The starting design is an 89-residue minibinder whose strands lie against a loop of its target, biphenyl 2,3-dioxygenase from Chloroflexota (possibly just one domain). All structures and binding outcomes here are computed predictions, with nothing measured in an assay.

Target: MSNERVASASDIPVGEVRVVECGGRSLAVSNVDGELYAIDNRCTHDDGPLGEGKLRNGRVICPRHGAAFDAKTGRVLSLPAVRNVQAFRVTVDGDDVFIDCEAAS

Starting design: GNSSNYQIQTVFIKDKNGKLEKIYAQVKYENDKTATISFVYNGEKARATVIASSDSTIIDVTTESGKVLRFKITKVEVGDDIYPLLEEI

This is the structural model for those sequences.
Amino acid sequence: MSNERVASASDIPVGEVRVVECGGRSLAVSNVDGELYAIDNRCTHDDGPLGEGKLRNGRVICPRHGAAFDAKTGRVLSLPAVRNVQAFRVTVDGDDVFIDCEAAS
Amino acid sequence: GNSSNYQIQTVFIKDKNGKLEKIYAQVKYENDKTATISFVYNGEKARATVIASSDSTIIDVTTESGKVLRFKITKVEVGDDIYPLLEEI
């Protein structure tokens, strides 16, 4: 399994979500209380860019229609989305953020 | 029965006059293609099926008396929280 360096941790402040690229796929990386989590960037409702949305109470909120997903697990938490998004394992070494985006389920 | 996808979701509704109302909806994720939403609106039960293959923001809700209400789905921020908003059209 290869972890790819995708970002500097300092570029993802606490309480915020950002789009990163990993292995040709876009991911939404969230800083939840100092811990980084990654989910697919594509909202399952309309392919909206989750990482351009907001992080609120552990939820990533799609900027288009407000579908919410658990930032840690990708579990769908509100309509209009119906399906979960994939979650990806994040490893942080110093300021370097690594994600194994090839092994995601 | 028990389902890992069964939830009570807070949803806001905006009627045709612009009045905002907080609703506690039952949402059941039937499978990876459909969910059912149920709630009480103006004293009457209402229900809809939401289909994952649609990117429509329009949802038609059928009341128990058979009336169809049409909503546009958006979002509203209340304090630090973000909720689905159904705007009656």
């Amino acid at each position: 399994m290869s972890n790819e360096r995708v970002a500097s941790a300092s570029d993802i402040p606490v309480g915020e979500v950002r789009v990163v690229e990993c292995g040709g796929r876009s991911l939404a990386v969230s800083n939840v209380d100092g811990e980084l989590y990654a989910i697919d960037n594509r909202c399952t409702h309309d392919d909206g860019p989750l990482g351009e949305g907001k992080l609120r109470n552990g939820r990533v909120i799609c900027p288009r229609h407000g579908a919410a997903f658990d930032a840690k697990t990708g579990r769908v938490l509100s309509l209009p989305a119906v399906r979960n998004v994939q979650a990806f394992r994040v490893t942080v070494d110093g300021d370097d953020v690594f994600i194994d985006c090839e092994a995601a389920s | 029965g028990n389902s890992s996808n069964y939830q009570i979701q807070t949803v806001f509704i905006k009627d045709k006059n612009g009045k905002l109302e907080k609703i506690y909806a039952q949402v059941k994720y039937e499978n990876d293609k459909t969910a059912t939403i149920s709630f009480v609106y103006n004293g009457e039960k209402a229900r809809a099926t939401v289909i994952a293959s649609s990117d429509s923001t329009i949802i038609d809700v059928t009341t128990e008396s058979g009336k169809v209400l049409r909503f546009k789905i958006t979002k509203v921020e209340v304090g630090d929280d973000i909720y689905p908003l159904l705007e009656e059209i």

The binder's Val27, Ile37 and Val50 gather around target Leu79, while its Tyr29, Ala35 and Ala52 touch target Val82. Binder Gln9 and Lys75 hydrogen-bond to the target's backbone. Each mutant is made from the template, the best design so far, and compared with it.

## Positions 35 and 52

Binder Ala35 and Ala52 rest on target Val82, with Ala52 also touching Arg83. Do A35S and A52V make the binder less effective?

Yes, predicted binding weakens. No reliable pose emerges, though added polarity or bulk may suit the nonpolar Val82 poorly.

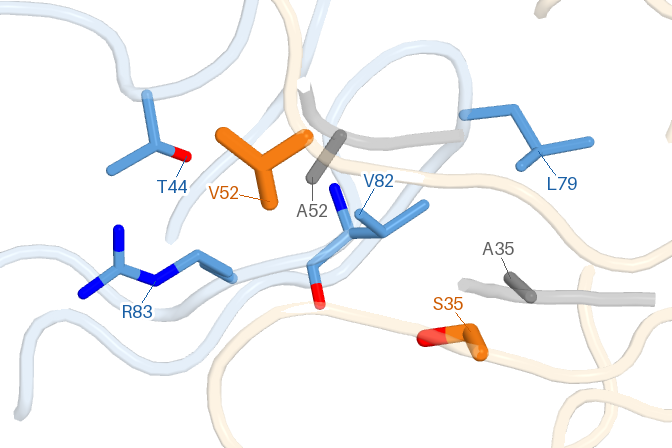
A52V and A35S near target Val82 and Arg83, with old side chains gray, new ones orange and target residues blue. Throughout, dashed lines are the polar contacts of just the one model drawn; only those that persist from model to model count as bonds in the text.

## Positions 57 and 84

Binder Thr57 grazes target His65, and Pro84 grazes target Leu79. Are T57V and P84Y enhancing, neutral or detrimental?

Strongly detrimental, by prediction. The model cannot place this mutant confidently, leaving the cause open.

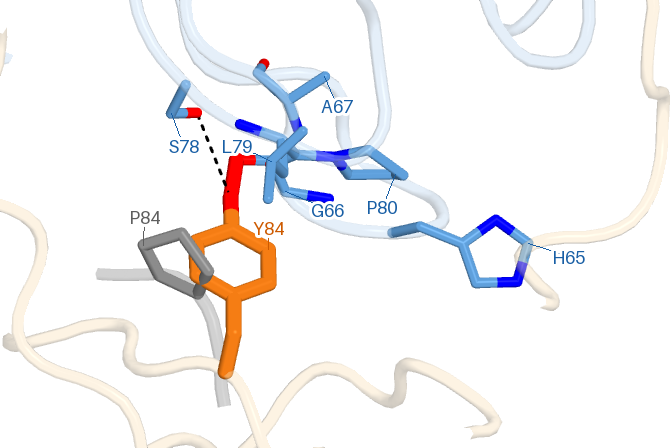
P84Y near target His65, Leu79 and Pro80.

## Position 12

Binder Phe12 has no lasting target contact. If I introduce F12Y, does binding go down?

No, predicted binding goes up, and this becomes the template. Tyr12 makes no steady contact either, but binder Asp81 gains a salt bridge to target Arg59, so the effect may be indirect.

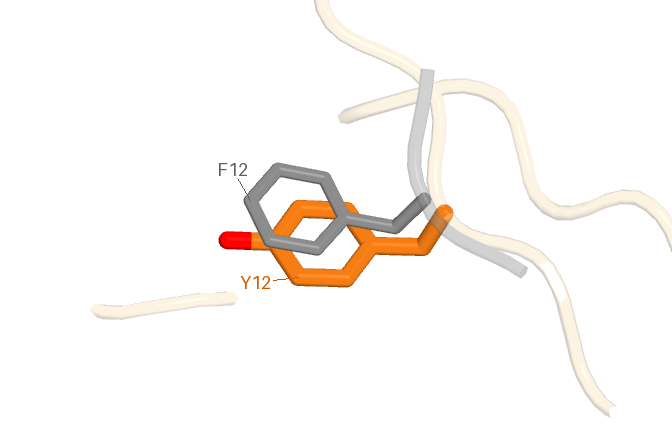
F12Y, with no target residue close enough to draw.

## Positions 50 and 75

Binder Val50 packs against target Leu79 and Val82. Lys75 hydrogen-bonds to target Pro63's backbone and touches His65 and Gly66. Which way do V50A and K75E shift affinity?

Downward, the model predicts. Both replacements only skim the target. Alanine probably leaves a gap, and glutamate cannot donate lysine's hydrogen bond.

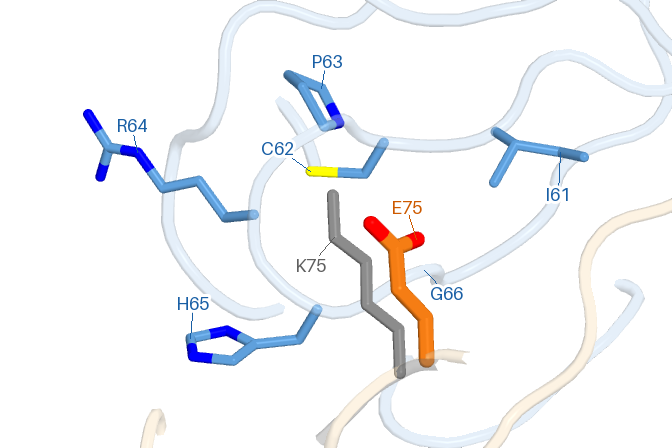
K75E near target Pro63, His65 and Gly66.

## Positions 33 and 52

Binder Lys33 brushes target Val82, which Ala52 sits against. Do K33V and A52W weaken binding?

Yes, in the model. Val33 still only brushes Val82. Trp52 hydrogen-bonds to target Thr44's backbone and touches His45 and Arg83, but leaves Val82, perhaps because the ring cannot fit there.

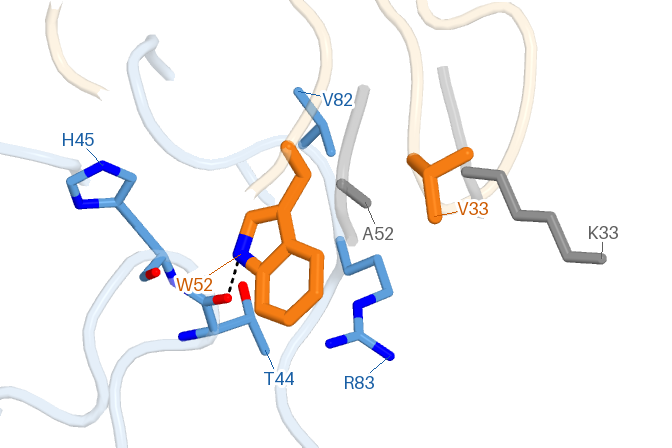
A52W and K33V near target Thr44, His45, Val82 and Arg83.

## Positions 52 and 82

Binder Ala52 meets target Val82, and binder Ile82 meets target Lys54 and Ile61. How should A52Y with I82L be classified?

As detrimental to predicted affinity. Tyr52 trades Val82 for target Thr44, Leu82 keeps only Ile61, and binder Val50 loses target Leu79. Lost packing may outweigh the new contacts.

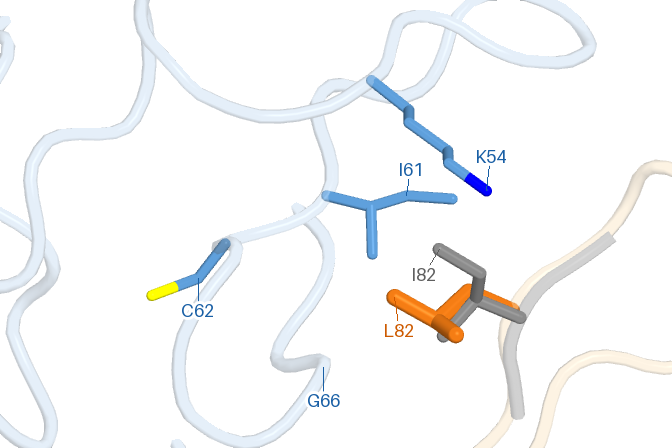
I82L near target Lys54 and Ile61.

## Position 73

Binder Ile73 lies against target Pro80. Does binding fall if I introduce I73P?

Yes, predicted binding drops. Pro73 still touches Pro80, but binder Gln7, Thr57 and Lys75 each lose a contact. Proline lacks a backbone NH and may distort this strand.

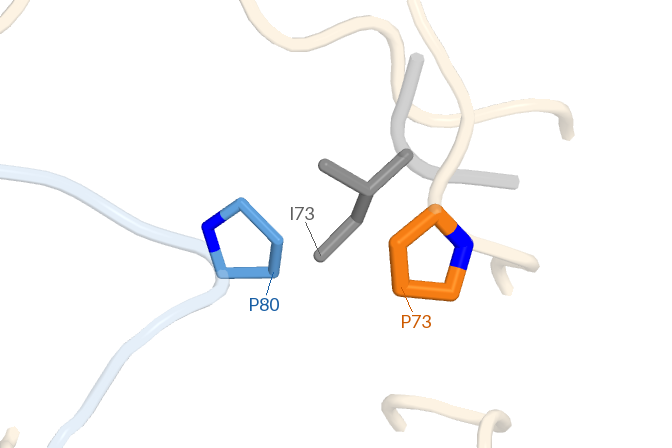
I73P beside target Pro80.

## Positions 35 and 52

Binder Ala35 and Ala52 both contact target Val82. Where do A35G and A52F take affinity?

Sharply downward, by prediction, with no dependable pose. Glycine may loosen its strand, or phenylalanine may crowd the interface.

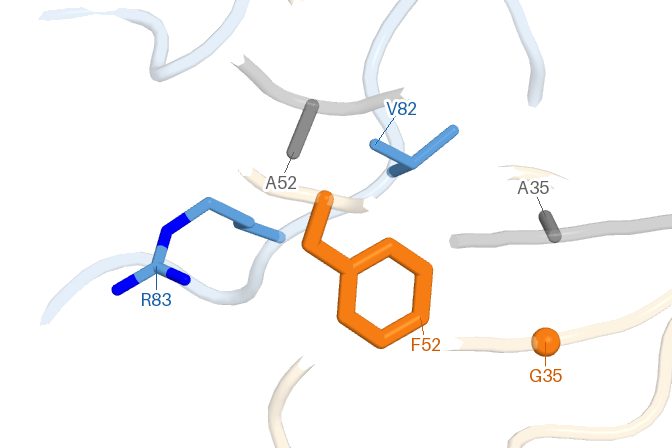
A52F and A35G near target Val82 and Arg83.

## Positions 55 and 81

Binder Asp55 skims target His45, while Asp81 bonds with target Asn57 and Arg59. Do D55N and D81K make binding less effective?

Yes, predicted binding is weaker. The pose is uncertain, but Lys81 would put a positive charge where a salt bridge to arginine was.

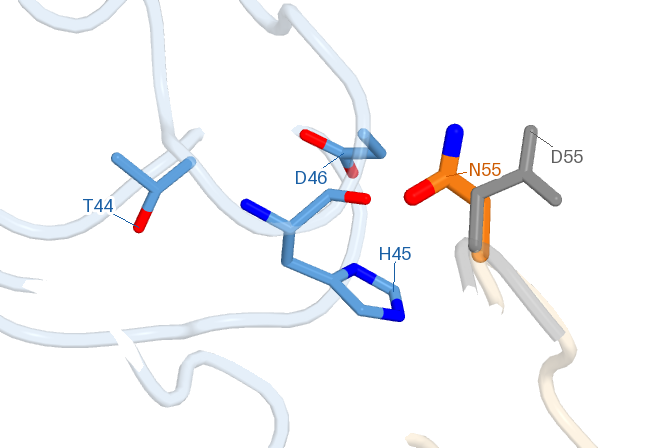
D55N near target Thr44, His45 and Asp46.

## Positions 29 and 35

Binder Tyr29 touches target Val76 and Val82, and Ala35 also touches Val82. Do Y29F and A35R help, hurt or do nothing?

They hurt predicted affinity greatly, and no convincing pose results. Losing the hydroxyl could matter, as could placing a long cation near target Arg83.

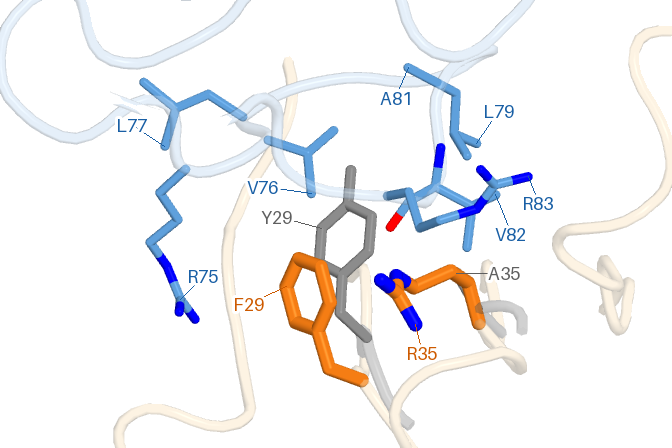
Y29F and A35R laid onto the earlier design's pose, near target Val76, Val82 and Arg83.

## Positions 9 and 75

Binder Gln9 hydrogen-bonds to the target backbone at Leu77 and Leu79, as Lys75 does at Pro63. With Q9F and K75Y, does binding go down?

Yes, predicted binding drops steeply. The placement is unresolved, but phenylalanine's ring cannot make glutamine's bonds, and tyrosine may substitute poorly for lysine.

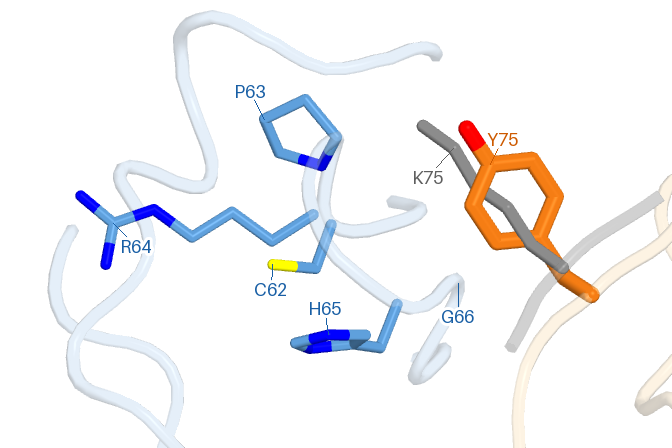
K75Y near target Pro63, Arg64 and His65.

## Positions 9 and 84

Binder Gln9 bonds to the backbone of target Leu77 and Leu79, while Pro84 grazes Ser78 and Leu79. In which direction do Q9N and P84M move affinity?

Strongly upward, by prediction, giving a new template. Asn9 keeps both bonds, Met84 packs against target Leu79 and Pro80, and binder Tyr29 gains backbone bonds to target Leu79 and Ala81. A shorter amide and a flexible nonpolar chain may seat the loop more closely, though neither is tested alone.

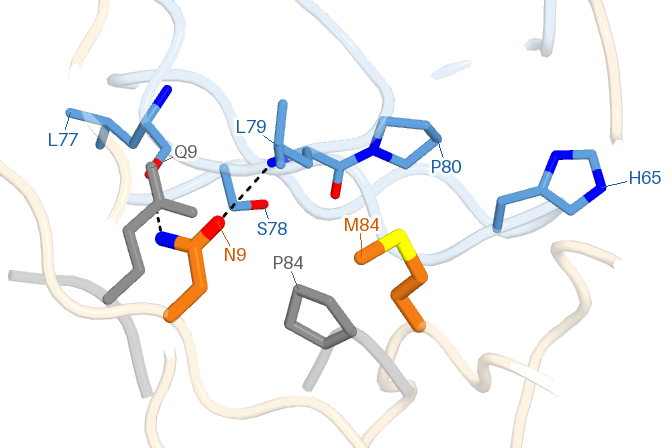
Q9N and P84M near target Leu77, Leu79 and Pro80.

## Positions 11 and 74

Binder Val11 makes no steady target contact, and Thr74 brushes target His65. Do V11I and T74A render the binder less effective?

No, more effective in the model, so both are kept. Neither gains a contact, and binder Ala35 and Asp55 each lose one, leaving the improvement unexplained.

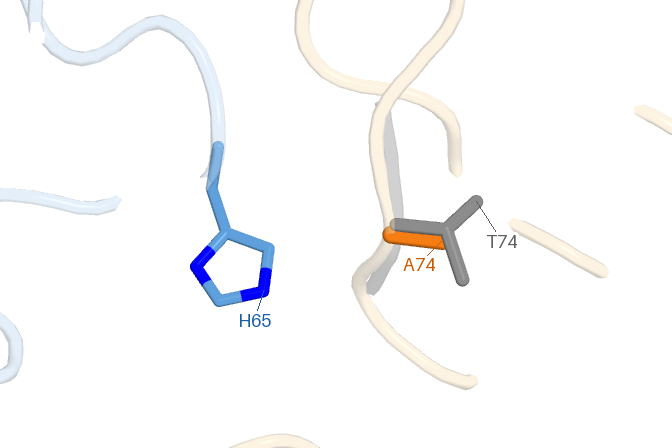
T74A beside target His65.

## Positions 9 and 52

Binder Asn9 bonds to the backbone of target Leu77 and Leu79, and Ala52 touches target Val82 and Arg83. Are N9M and A52K enhancing, neutral or detrimental?

Highly detrimental, the model predicts. Met9 touches target Ser78 and Leu79 but forfeits both hydrogen bonds, while Lys52 brings a positive charge close to Arg83. Either could be costly.

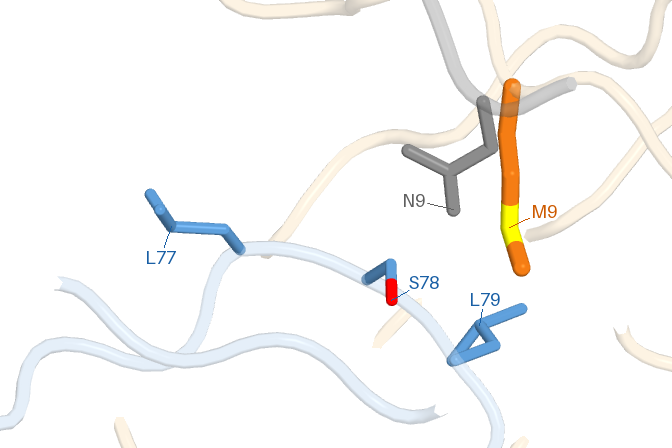
N9M near target Leu77, Ser78 and Leu79.

## Positions 7 and 33

Binder Gln7 skims target Arg75 and Leu77, and Lys33 skims target Val82. If I introduce Q7E and K33E, does binding fall?

No, predicted binding rises, and the mutant becomes the template. Glu33 forms a salt bridge with target Arg83, while Glu7 lightly touches Arg59 and Leu77. Negative charge probably complements these arginines.

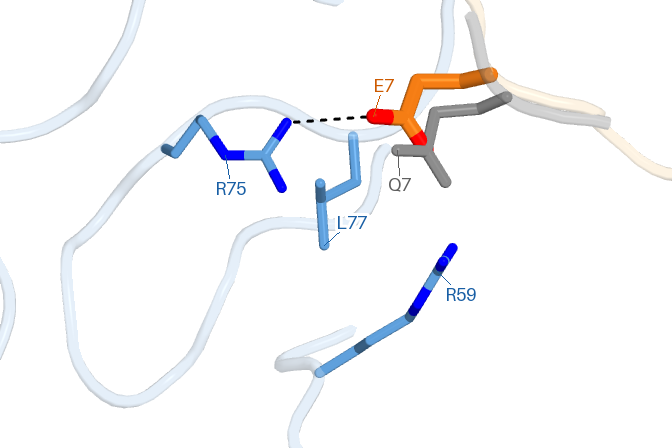
Q7E near target Arg59, Arg75 and Leu77.

## Positions 52 and 82

Binder Ala52 contacts target Val82 and Arg83, and binder Ile82 contacts target Pro63. Which way do A52W and I82M push affinity?

Far downward, by prediction. Trp52 keeps both neighbors, but Met82 moves to target Gly66, and binder Met84 loses its backbone pairing with target His65. Either replacement may unsettle the fit.

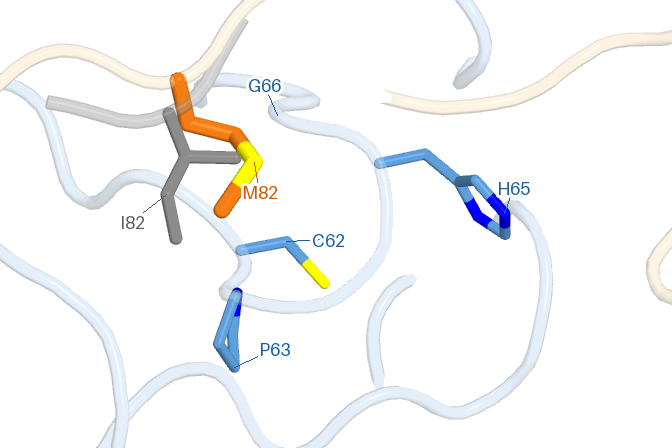
I82M near target Pro63, His65 and Gly66.

## Positions 5 and 29

Binder Asn5 has no lasting target contact, while Tyr29 lies along the target's Val76 to Val82 loop and bonds to its backbone. Do N5D and Y29E weaken binding?

Yes, greatly in the model. Asp5 remains without a steady contact, and Glu29 forms a salt bridge with target Arg75. That probably cannot replace tyrosine's broad packing and hydrogen bonds.

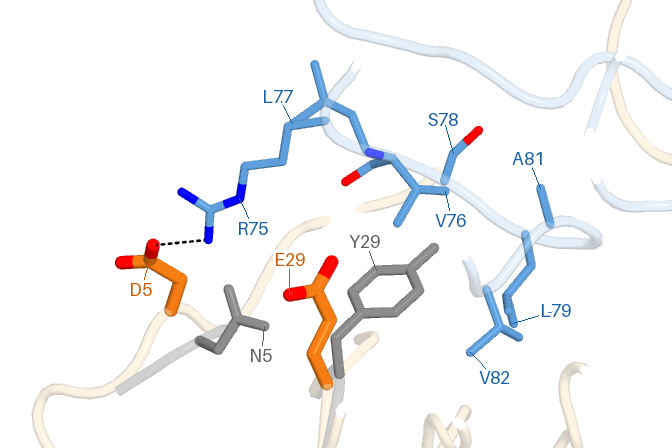
Y29E and N5D, with target Arg75, Val76, Leu79 and Val82.

## What the predictions favor

The best design carries Q7E, Q9N, V11I, F12Y, K33E, T74A and P84M. Its predicted binding is far better than the start's, and its interface is modelled confidently.

Final design: GNSSNYEINTIYIKDKNGKLEKIYAQVKYENDETATISFVYNGEKARATVIASSDSTIIDVTTESGKVLRFKIAKVEVGDDIYMLLEEI

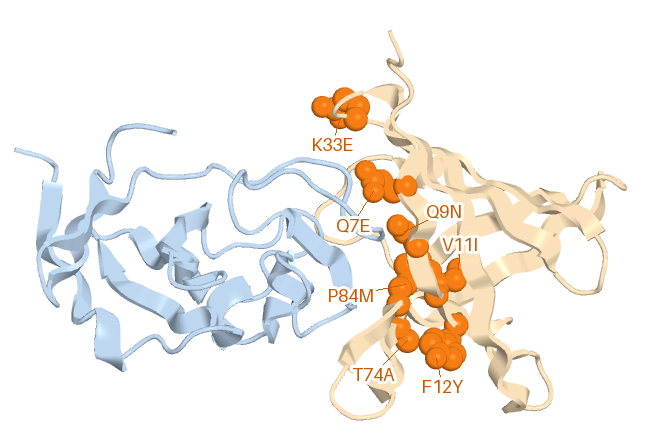
The final complex, with the target pale blue, the binder pale orange and changed side chains as orange spheres.

The predictions favor nonpolar packing around target Leu79, Pro80 and Val82, supplied by binder Val27, Ile37, Val50, Ile73 and Met84. They also favor hydrogen bonds to exposed target backbone, from an amide at binder position 9, tyrosine at 29 and lysine at 75. At the edges, binder Glu33 and Asp81 complement target Arg83 and Arg56, and Ile82 rests on target Pro63.

They disfavor proline at binder position 73, nonpolar replacements at 9, and positive charge facing the target's arginines. Every mutant that replaces Ala35, Ala52 or Ile82 fares worse, so these are best retained, although each of those substitutions comes with a second that may share the blame.